# Fitting a minibinder to an MmcQ/YjbR protein

A tyrosine sits beside a proline in a loop of this target, offering a ring to lean on and a hydroxyl for hydrogen bonding. The target is a putative DNA-binding protein of the MmcQ/YjbR family, from the Bacteroidota/Chlorobiota group.

Target sequence: MSVEEIQNICRQLPTVTEDIKWGHDLVFSVGEKMFCVVGLDQSPTTASFKVRDDEFEEISNSPGFKPAPYVARYKWVLIEDVNKMKKADWEKYLLQSYELVKNKLPLKVRK

The starting design was a 66-residue helical minibinder: QPPLPKNRRAIVRQFRRMARRYRRLQRRGKRSARPARQELRFALMAIQESDDPALAAAVMRAVDAQ

This is the structural model for those sequences.
């Protein structure tokens, strides 16, 4: 799974913005809230995204995954190598993270 | 995982210090710049999840000024 493929998936979602933050992080946002962060200066490339409460324990304890530092209580996971997940799983989890973050936005910015 | 301070001004000062440390390490080419940036990144994500827009804006202004 390449960074370009992650970009292509996120760009299909409504109202997504994309930015390079802190010099080296590729950040995808909805309503100005981040839902996926890609560590471009990591080798291998890493990513963090939000998952559902009922799947967090299983995913974060899976090989190649861990709870994201500081935000594990908010059900963010870190994948240590973006190639450890298939494209179909990326499509599912990026859409899911996007929806989880979007659904916490105030109604007036939720589009 | 150290907890964030409860005082808003202390939180902003902590983020300013973290950002300044990252920028100093980065400018000097230190290998510790990367873990410093990663810590800053995840701490900023936690501020986003706190649902305090005024605090998040103040933190982002302080970090961006570094």
């Amino acid at each position: 799974m390449s960074v370009e493929e992650i970009q292509n998936i996120c760009r299909q979602l409504p109202t997504v913005t994309e930015d390079i933050k802190w010099g080296h992080d590729l950040v995808f946002s909805v309503g100005e809230k981040m839902f996926c962060v890609v560590g471009l200066d990591q080798s291998p490339t890493t990513a963090s995204f939000k998952v559902r409460d009922d799947e967090f324990e299983e995913i974060s304890n899976s090989p190649g995954f861990k709870p994201a530092p500081y935000v594990a209580r908010y059900k963010w996971v870190l994948i240590e190598d973006v190639n450890k997940m298939k494209k179909a799983d990326w499509e599912k989890y990026l859409l899911q993270s996007y929806e989880l973050v979007k659904n916490k936005l105030p109604l007036k910015v939720r589009k | 995982q150290p907890p964030l301070p409860k005082n808003r001004r202390a939180i902003v000062r902590q983020f300013r210090r973290m950002a300044r440390r990252y920028r100093r390490l980065q400018r000097r080419g230190k290998r510790s710049a990367r873990p410093a940036r990663q810590e800053l990144r995840f701490a900023l994500m936690a501020i986003q999840e706190s649902d305090d827009p005024a605090l998040a804006a103040a933190v982002m202004r302080a970090v961006d000024a570094q």

All structures and outcomes here were computed, and none was measured in an experiment. Each step mutated the baseline, meaning the best binder so far.

## Step 1: glutamate 39 to glutamine, phenylalanine 42 to valine

Should glutamate 39 become glutamine and phenylalanine 42 valine, the prediction ran, recognition would deteriorate. On binder helix 2, Glu39 had hydrogen-bonded to target Tyr70, while Phe42 covered target Ala68, Pro69 and Tyr70. The mutant could not be placed reliably, so its contacts were unknown, and it was dropped.

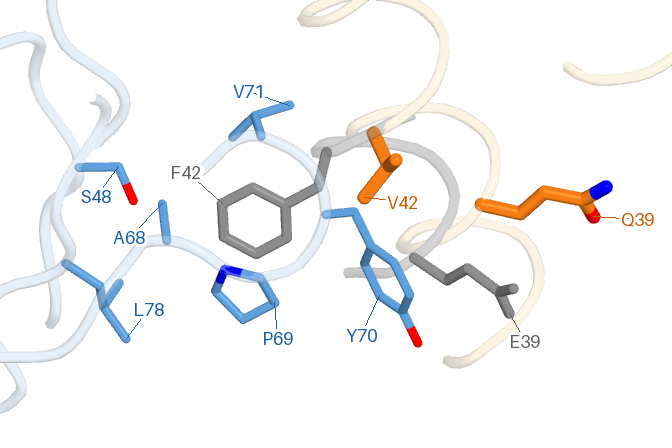
Glutamate 39 to glutamine and phenylalanine 42 to valine near target Pro69 and Tyr70, with old side chains gray, new ones orange and target residues blue. Here and below, any dashes link polar atoms that lie close in one sampled model; the text goes by what most predictions agree on, which may be fewer bonds.

## Step 2: glutamine 26 to aspartate, lysine 30 to arginine

As I read it, glutamine 26 to aspartate with lysine 30 to arginine was a non-event for predicted binding. Position 26, on helix 1, only grazed target His24 either way, and loop position 30 never held a contact. The baseline stayed.

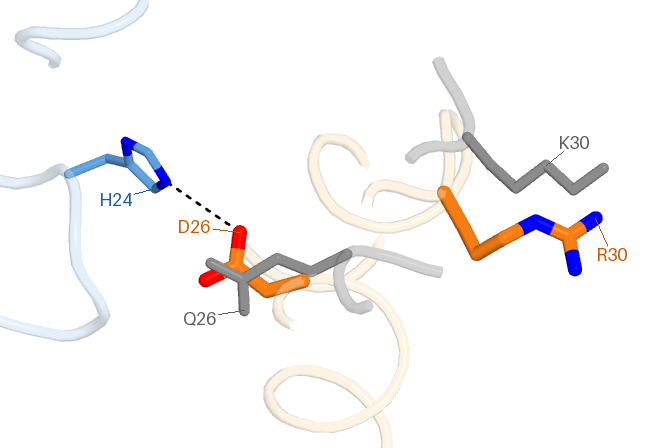
Glutamine 26 to aspartate and lysine 30 to arginine, with target His24.

## Step 3: arginine 37 to tyrosine, glutamate 49 to arginine

Against the baseline, arginine 37 to tyrosine with glutamate 49 to arginine lowered predicted affinity. On helix 2, Tyr37 hydrogen-bonded to target Asp25 but could not replace arginine's salt bridges to Asp25 and Asp41. Binder Arg49 put a positive charge beside target Lys50, formerly a salt-bridge partner. Either loss of charge pairing could have hurt.

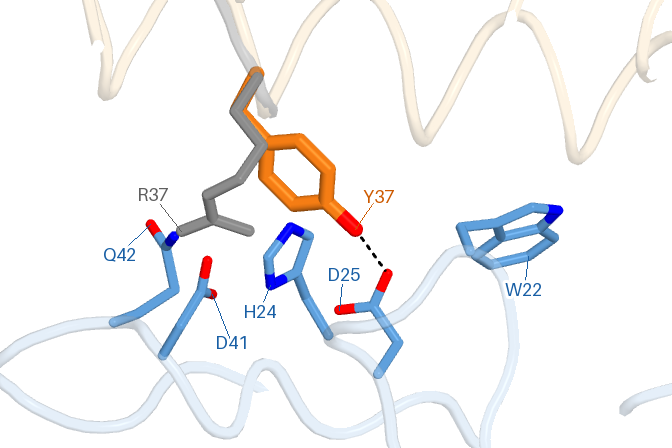
Arginine 37 to tyrosine near target Asp25 and Asp41, with the old binder overlaid on the new pose.

## Step 4: glutamine 38 to glutamate, glutamine 48 to glutamate

Carrying glutamate in place of glutamines 38 and 48, the binder was predicted to bind far better. On helix 2, position 38 traded a hydrogen bond with target Gln42 for a salt bridge to target Lys66. Position 48 gave up its bond to the backbone of target Met34, still lay against that residue, and paired with target Lys21. Binder Leu4 also reached target Tyr70.

Acids plausibly suited these lysines, though the two effects were not separated. Both mutations entered the baseline.

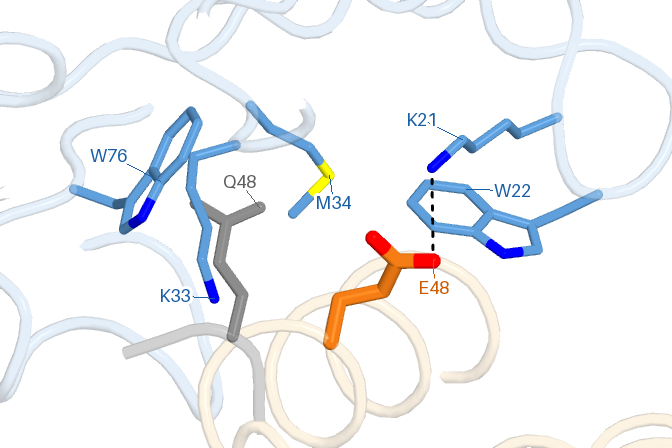
Glutamine 48 to glutamate near target Lys21, Lys33 and Met34.

## Step 5: leucine 4 to isoleucine, glutamate 49 to aspartate

Under leucine 4 to isoleucine and glutamate 49 to aspartate, the modelled interface became weaker. Ile4, in the binder's opening loop, let go of target Tyr70. Binder Glu49 had engaged target Lys50, Tyr74 and Trp76, whereas Asp49 merely brushed target Lys33. Aspartate, one carbon shorter, probably lacked the reach.

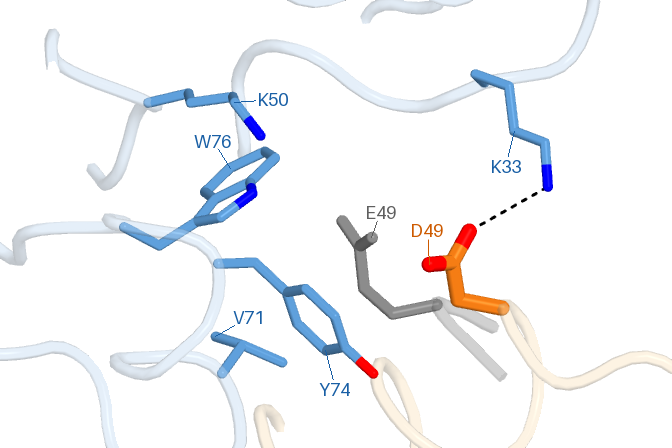
Glutamate 49 to aspartate near target Lys50, Tyr74 and Trp76.

## Step 6: glutamate 39 to aspartate, phenylalanine 42 to tyrosine

Were glutamate 39 changed to aspartate and phenylalanine 42 to tyrosine, recognition was expected to continue much as before. Both positions largely withdrew from target Tyr70. However, the new ring still met target Ala68, Pro69 and Leu78 and added a hydrogen bond to Ser48, perhaps compensating. Neither mutation was kept.

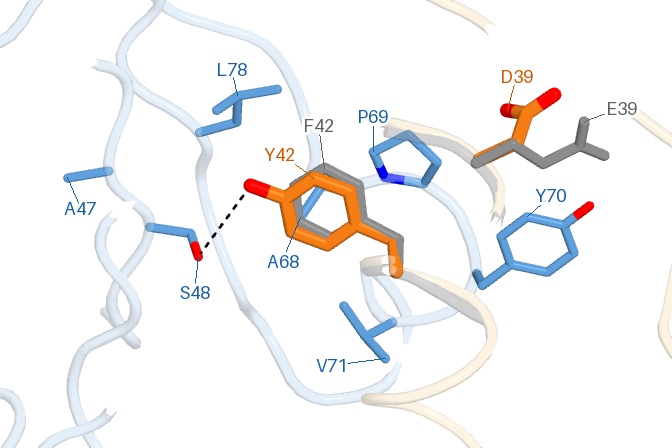
Phenylalanine 42 to tyrosine and glutamate 39 to aspartate near target Ser48 and Tyr70.

## Step 7: methionine 45 to aspartate, glutamate 49 to tryptophan

To my eye, methionine 45 to aspartate with glutamate 49 to tryptophan was a large loss for predicted binding. Met45, on helix 2, had nestled among target Trp22, Met34, Val37, Val71 and Trp76. No trustworthy complex emerged, but burying a charge there would probably be costly, as would losing the salt bridge to target Lys50.

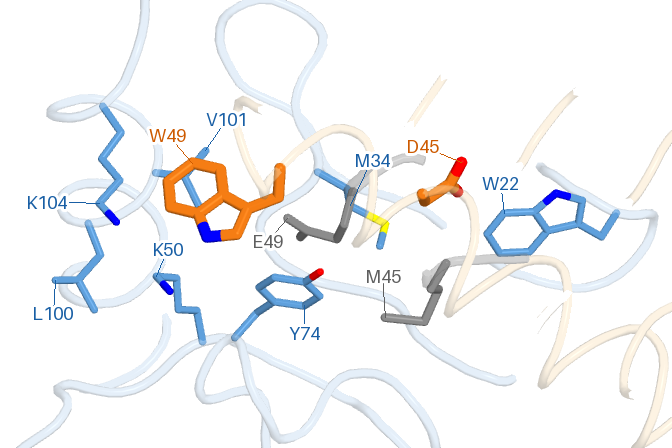
Methionine 45 to aspartate and glutamate 49 to tryptophan, with target Trp22, Met34 and Lys50.

## Step 8: arginine 41 to lysine, glutamate 49 to arginine

Relative to the baseline, arginine 41 to lysine with glutamate 49 to arginine reduced computed affinity. Arg41, on helix 2, had bridged target Asp25 and Asp41, while lysine's smaller charged tip held only Asp25. Binder Arg49 again faced the like charge of target Lys50, so lysine alone could not be blamed.

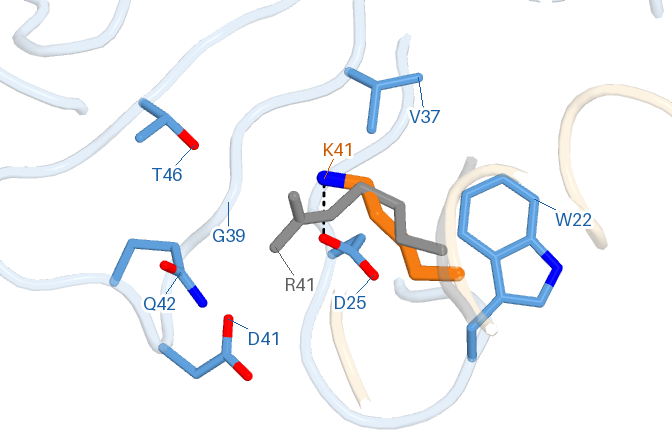
Arginine 41 to lysine near target Trp22, Asp25 and Asp41.

## Step 9: proline 3 to alanine, methionine 45 to leucine

Carrying proline 3 to alanine and methionine 45 to leucine, the binder was predicted to bind like the baseline, which stayed. Loop position 3 still only skimmed target Tyr70. Leu45 kept most of methionine's hydrophobic partners, suggesting a workable substitute. Binder Glu48 lost its bridge to target Lys21 without evident cost.

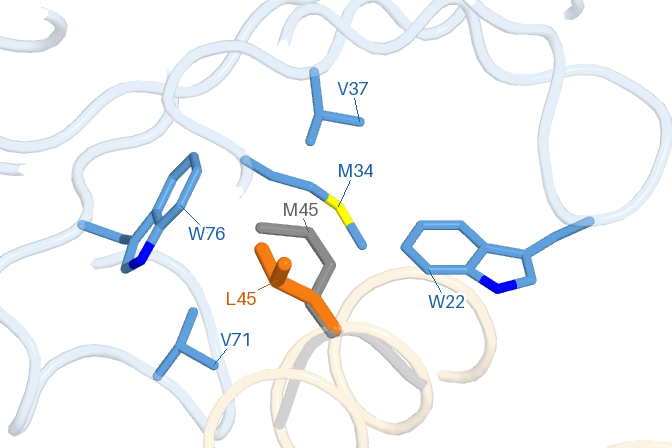
Methionine 45 to leucine among target Trp22, Met34, Val71 and Trp76.

## Step 10: alanine 43 to leucine, serine 50 to tyrosine

Under alanine 43 to leucine and serine 50 to tyrosine, both on helix 2, the predicted interface weakened. Leu43 still touched target Tyr70, but binder Leu4 and Ala46 no longer did, perhaps crowded out. Serine had grazed target Tyr74, and its replacement found no lasting partner.

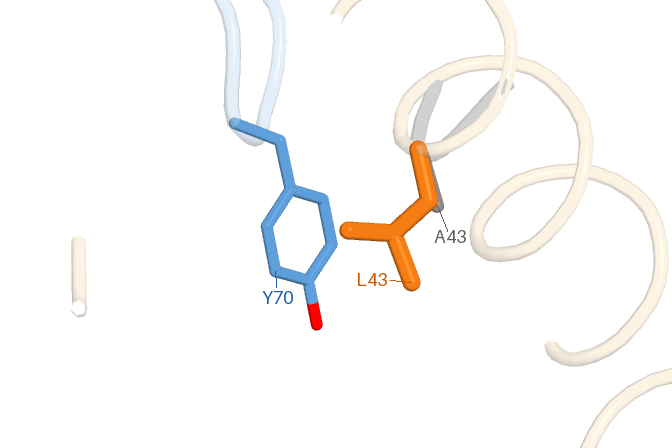
Alanine 43 to leucine beside target Tyr70.

## Step 11: leucine 4 to methionine, glutamate 38 to proline

Should leucine 4 become methionine and glutamate 38 proline, recognition was predicted to deteriorate sharply. Position 4 lost target Tyr70, and position 38 lost its salt bridge to target Lys66. Proline, lacking a backbone amide hydrogen, may also have strained helix 2.

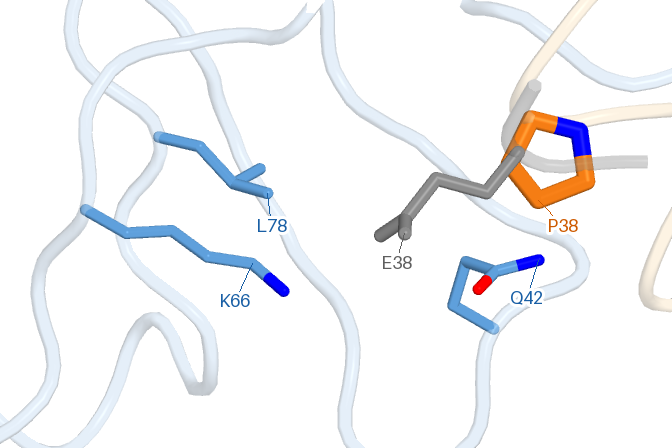
Glutamate 38 to proline near target Gln42 and Lys66.

## Step 12: proline 3 to arginine, glutamine 14 to tyrosine

The way I saw it, proline 3 to arginine with glutamine 14 to tyrosine was a gain for predicted binding. Gln14, on helix 1, had no stable partner, but Tyr14 lay against target Tyr70 and hydrogen-bonded to it. Binder Pro2 also settled onto target Pro69 and Tyr70.

Position 3 remained marginal, making the tyrosine the likelier contributor, though it was not tested alone. Both mutations were carried forward.

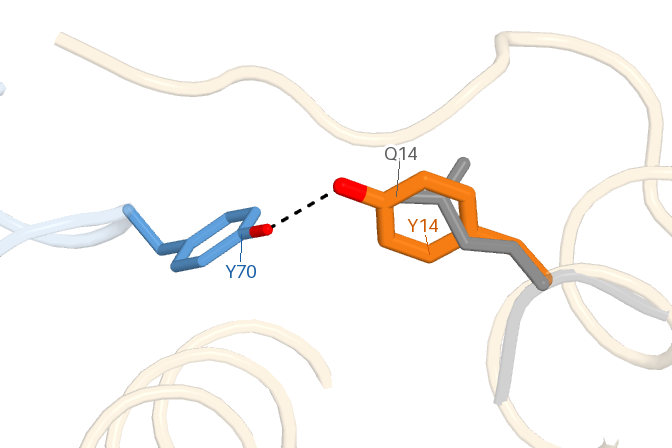
Glutamine 14 to tyrosine beside target Tyr70.

## Step 13: methionine 45 to leucine, glutamate 48 to glutamine

Against the new baseline, methionine 45 to leucine with glutamate 48 to glutamine lowered predicted affinity. Leu45 lost target Trp22 and Val71, and Gln48 exchanged target Lys21 for Lys33 and the Met34 backbone. The binder shifted, breaking its Tyr14 hydrogen bond to target Tyr70. Leucine had been tolerated earlier, which cast suspicion on glutamine.

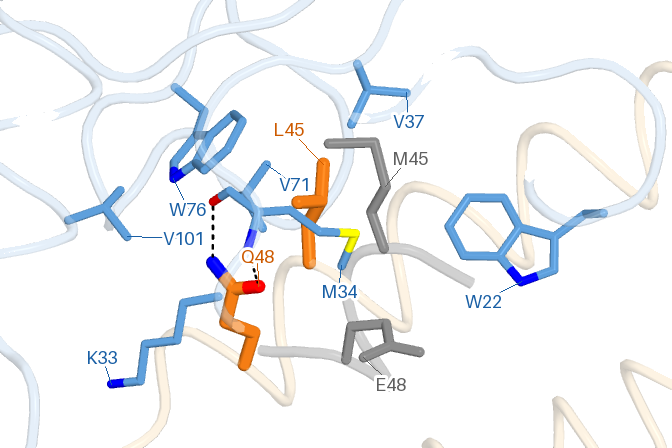
Methionine 45 to leucine and glutamate 48 to glutamine near target Lys33, Met34 and Trp76.

## Step 14: glutamate 39 to methionine, glutamate 48 to glutamine

Carrying glutamate 39 to methionine and glutamate 48 to glutamine, the binder was expected to bind far worse. Met39 rested on target Tyr70 without glutamate's hydrogen bond, and Gln48 returned to the backbone of target Met34. The pose moved again, loosening binder Pro2, Leu4 and Tyr14 from the target's Tyr70 loop.

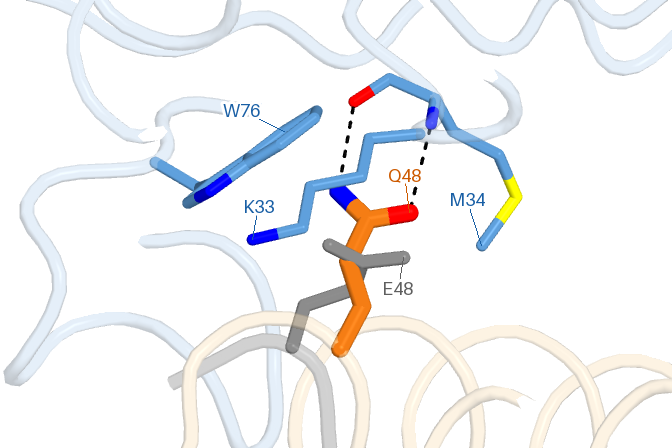
Glutamate 48 to glutamine near target Lys33 and Met34, with the old binder overlaid on the new pose.

## Step 15: arginine 34 to valine, glutamate 48 to glutamine

Under arginine 34 to valine and glutamate 48 to glutamine, the computed interface became much weaker. Position 34, on helix 2, scarcely met the target either way. Gln48 again bonded to target Met34, and the same distant loop contacts vanished. That recurrence suggested position 48 influenced how the whole binder sat.

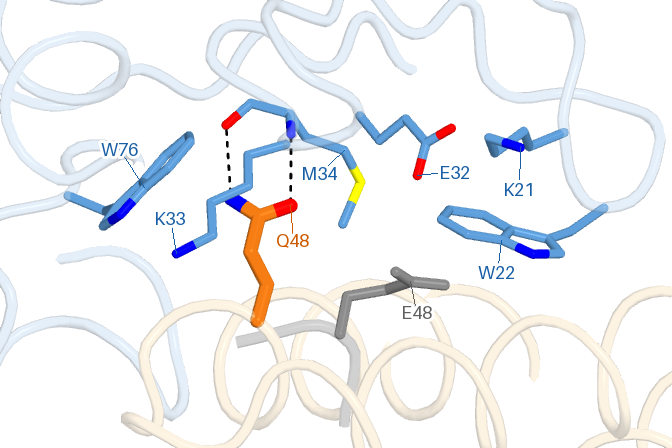
Glutamate 48 to glutamine near target Lys21, Lys33 and Met34.

## Step 16: arginine 34 to valine, phenylalanine 42 to asparagine

Were arginine 34 changed to valine and phenylalanine 42 to asparagine, recognition was predicted to decline. Val34 stayed peripheral. Binder Asn42 retained target Pro69 but lost Ala68, Tyr70 and Leu78, so a small polar group apparently covered this patch less well than a ring.

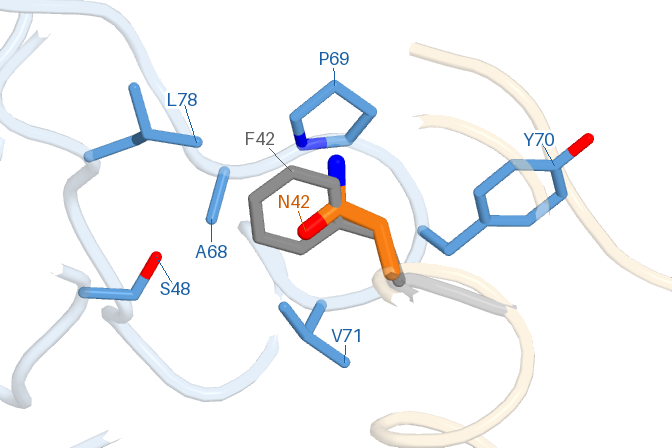
Phenylalanine 42 to asparagine near target Ala68, Pro69, Tyr70 and Leu78.

## Step 17: leucine 4 to proline, tyrosine 14 to methionine

In my reading, leucine 4 to proline with tyrosine 14 to methionine was a heavy loss for modelled binding. Neither newcomer held target Tyr70, and binder Pro2 also left that loop. This cluster of contacts seemed to matter, though each mutation's share was unclear.

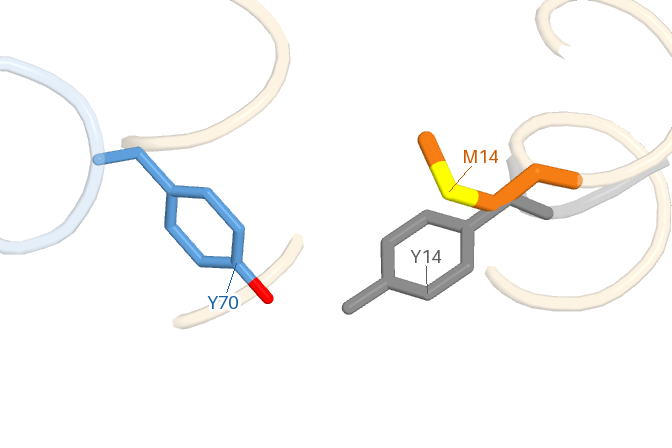
Tyrosine 14 to methionine, with target Tyr70.

## Step 18: proline 2 to phenylalanine, arginine 37 to leucine

Compared with the baseline, proline 2 to phenylalanine with arginine 37 to leucine greatly lowered predicted affinity. Phe2 preserved the opening loop's contacts with target Pro69 and Tyr70. Leu37 leaned on target His24 but forfeited salt bridges to Asp25 and Asp41 and a hydrogen bond to the Trp22 backbone, the likelier source of damage.

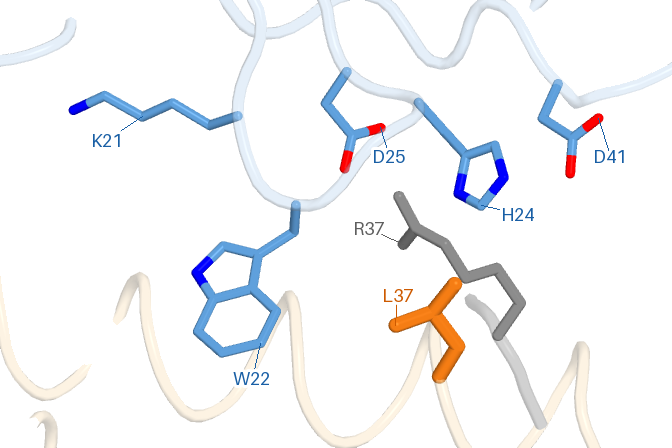
Arginine 37 to leucine near target His24, Asp25 and Asp41.

## Step 19: arginine 34 to threonine, aspartate 51 to glutamine

Carrying arginine 34 to threonine and aspartate 51 to glutamine, the binder was predicted to bind about as well as the baseline. Thr34 just brushed target Gln42. Loop position 51 swapped its salt bridge with target Lys33 for a hydrogen bond and packing, apparently an even trade. Neither mutation was kept.

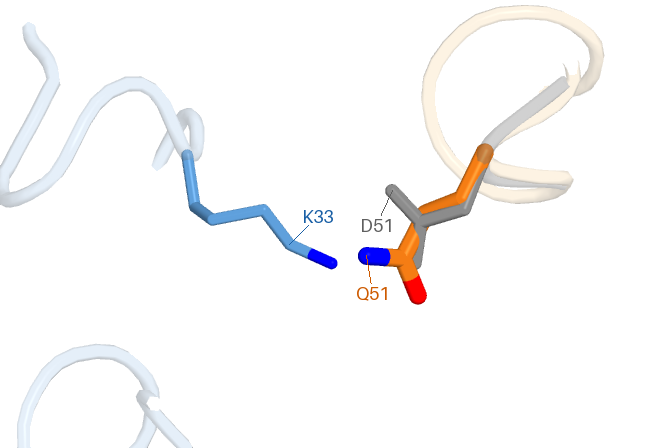
Aspartate 51 to glutamine beside target Lys33.

## The resulting design

The best design came from step 12: QPRLPKNRRAIVRYFRRMARRYRRLQRRGKRSARPAREELRFALMAIEESDDPALAAAVMRAVDAQ

It combined proline 3 to arginine, glutamine 14 to tyrosine, and glutamines 38 and 48 to glutamate. It was predicted to bind far better than the start, with a confidently modelled interface.

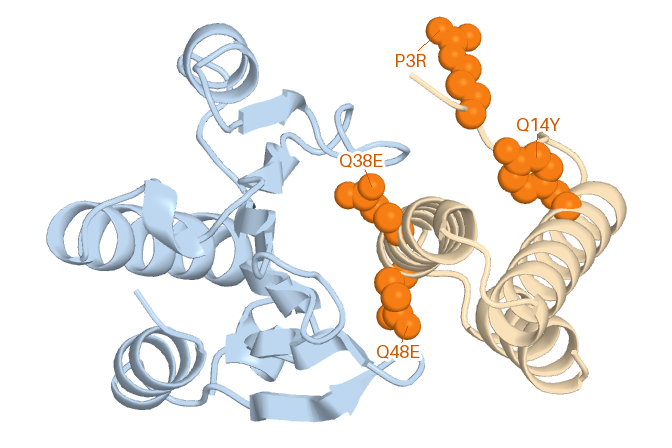
The final complex, with the target pale blue, the binder pale orange and side chains changed from the start as orange spheres.

## What this target wants

The predictions favored surrounding the target's Tyr70 loop with binder Pro2, Leu4, Tyr14 and Glu39, a small residue at 43, and an aromatic ring at 42. The hydrophobic patch around target Met34 and Trp76 suited methionine at binder position 45, with leucine a possible alternative.

They also favored matched charges: binder arginines at 37 and 41 facing target Asp25 and Asp41, and glutamates at 48 and 49 facing target Lys21 and Lys50. Every return to Gln48 fared worse, although always alongside another mutation, and the Lys21 bridge alone did not explain it. Binder positions 3, 26, 30, 34 and 51 looked more forgiving.

Since mutations came in pairs, the cautions are inferences. The predictions argued against a binder with a charge at 45, a positive or shortened side chain at 49, a neutral residue at 37, a small one at 42, or proline within helix 2.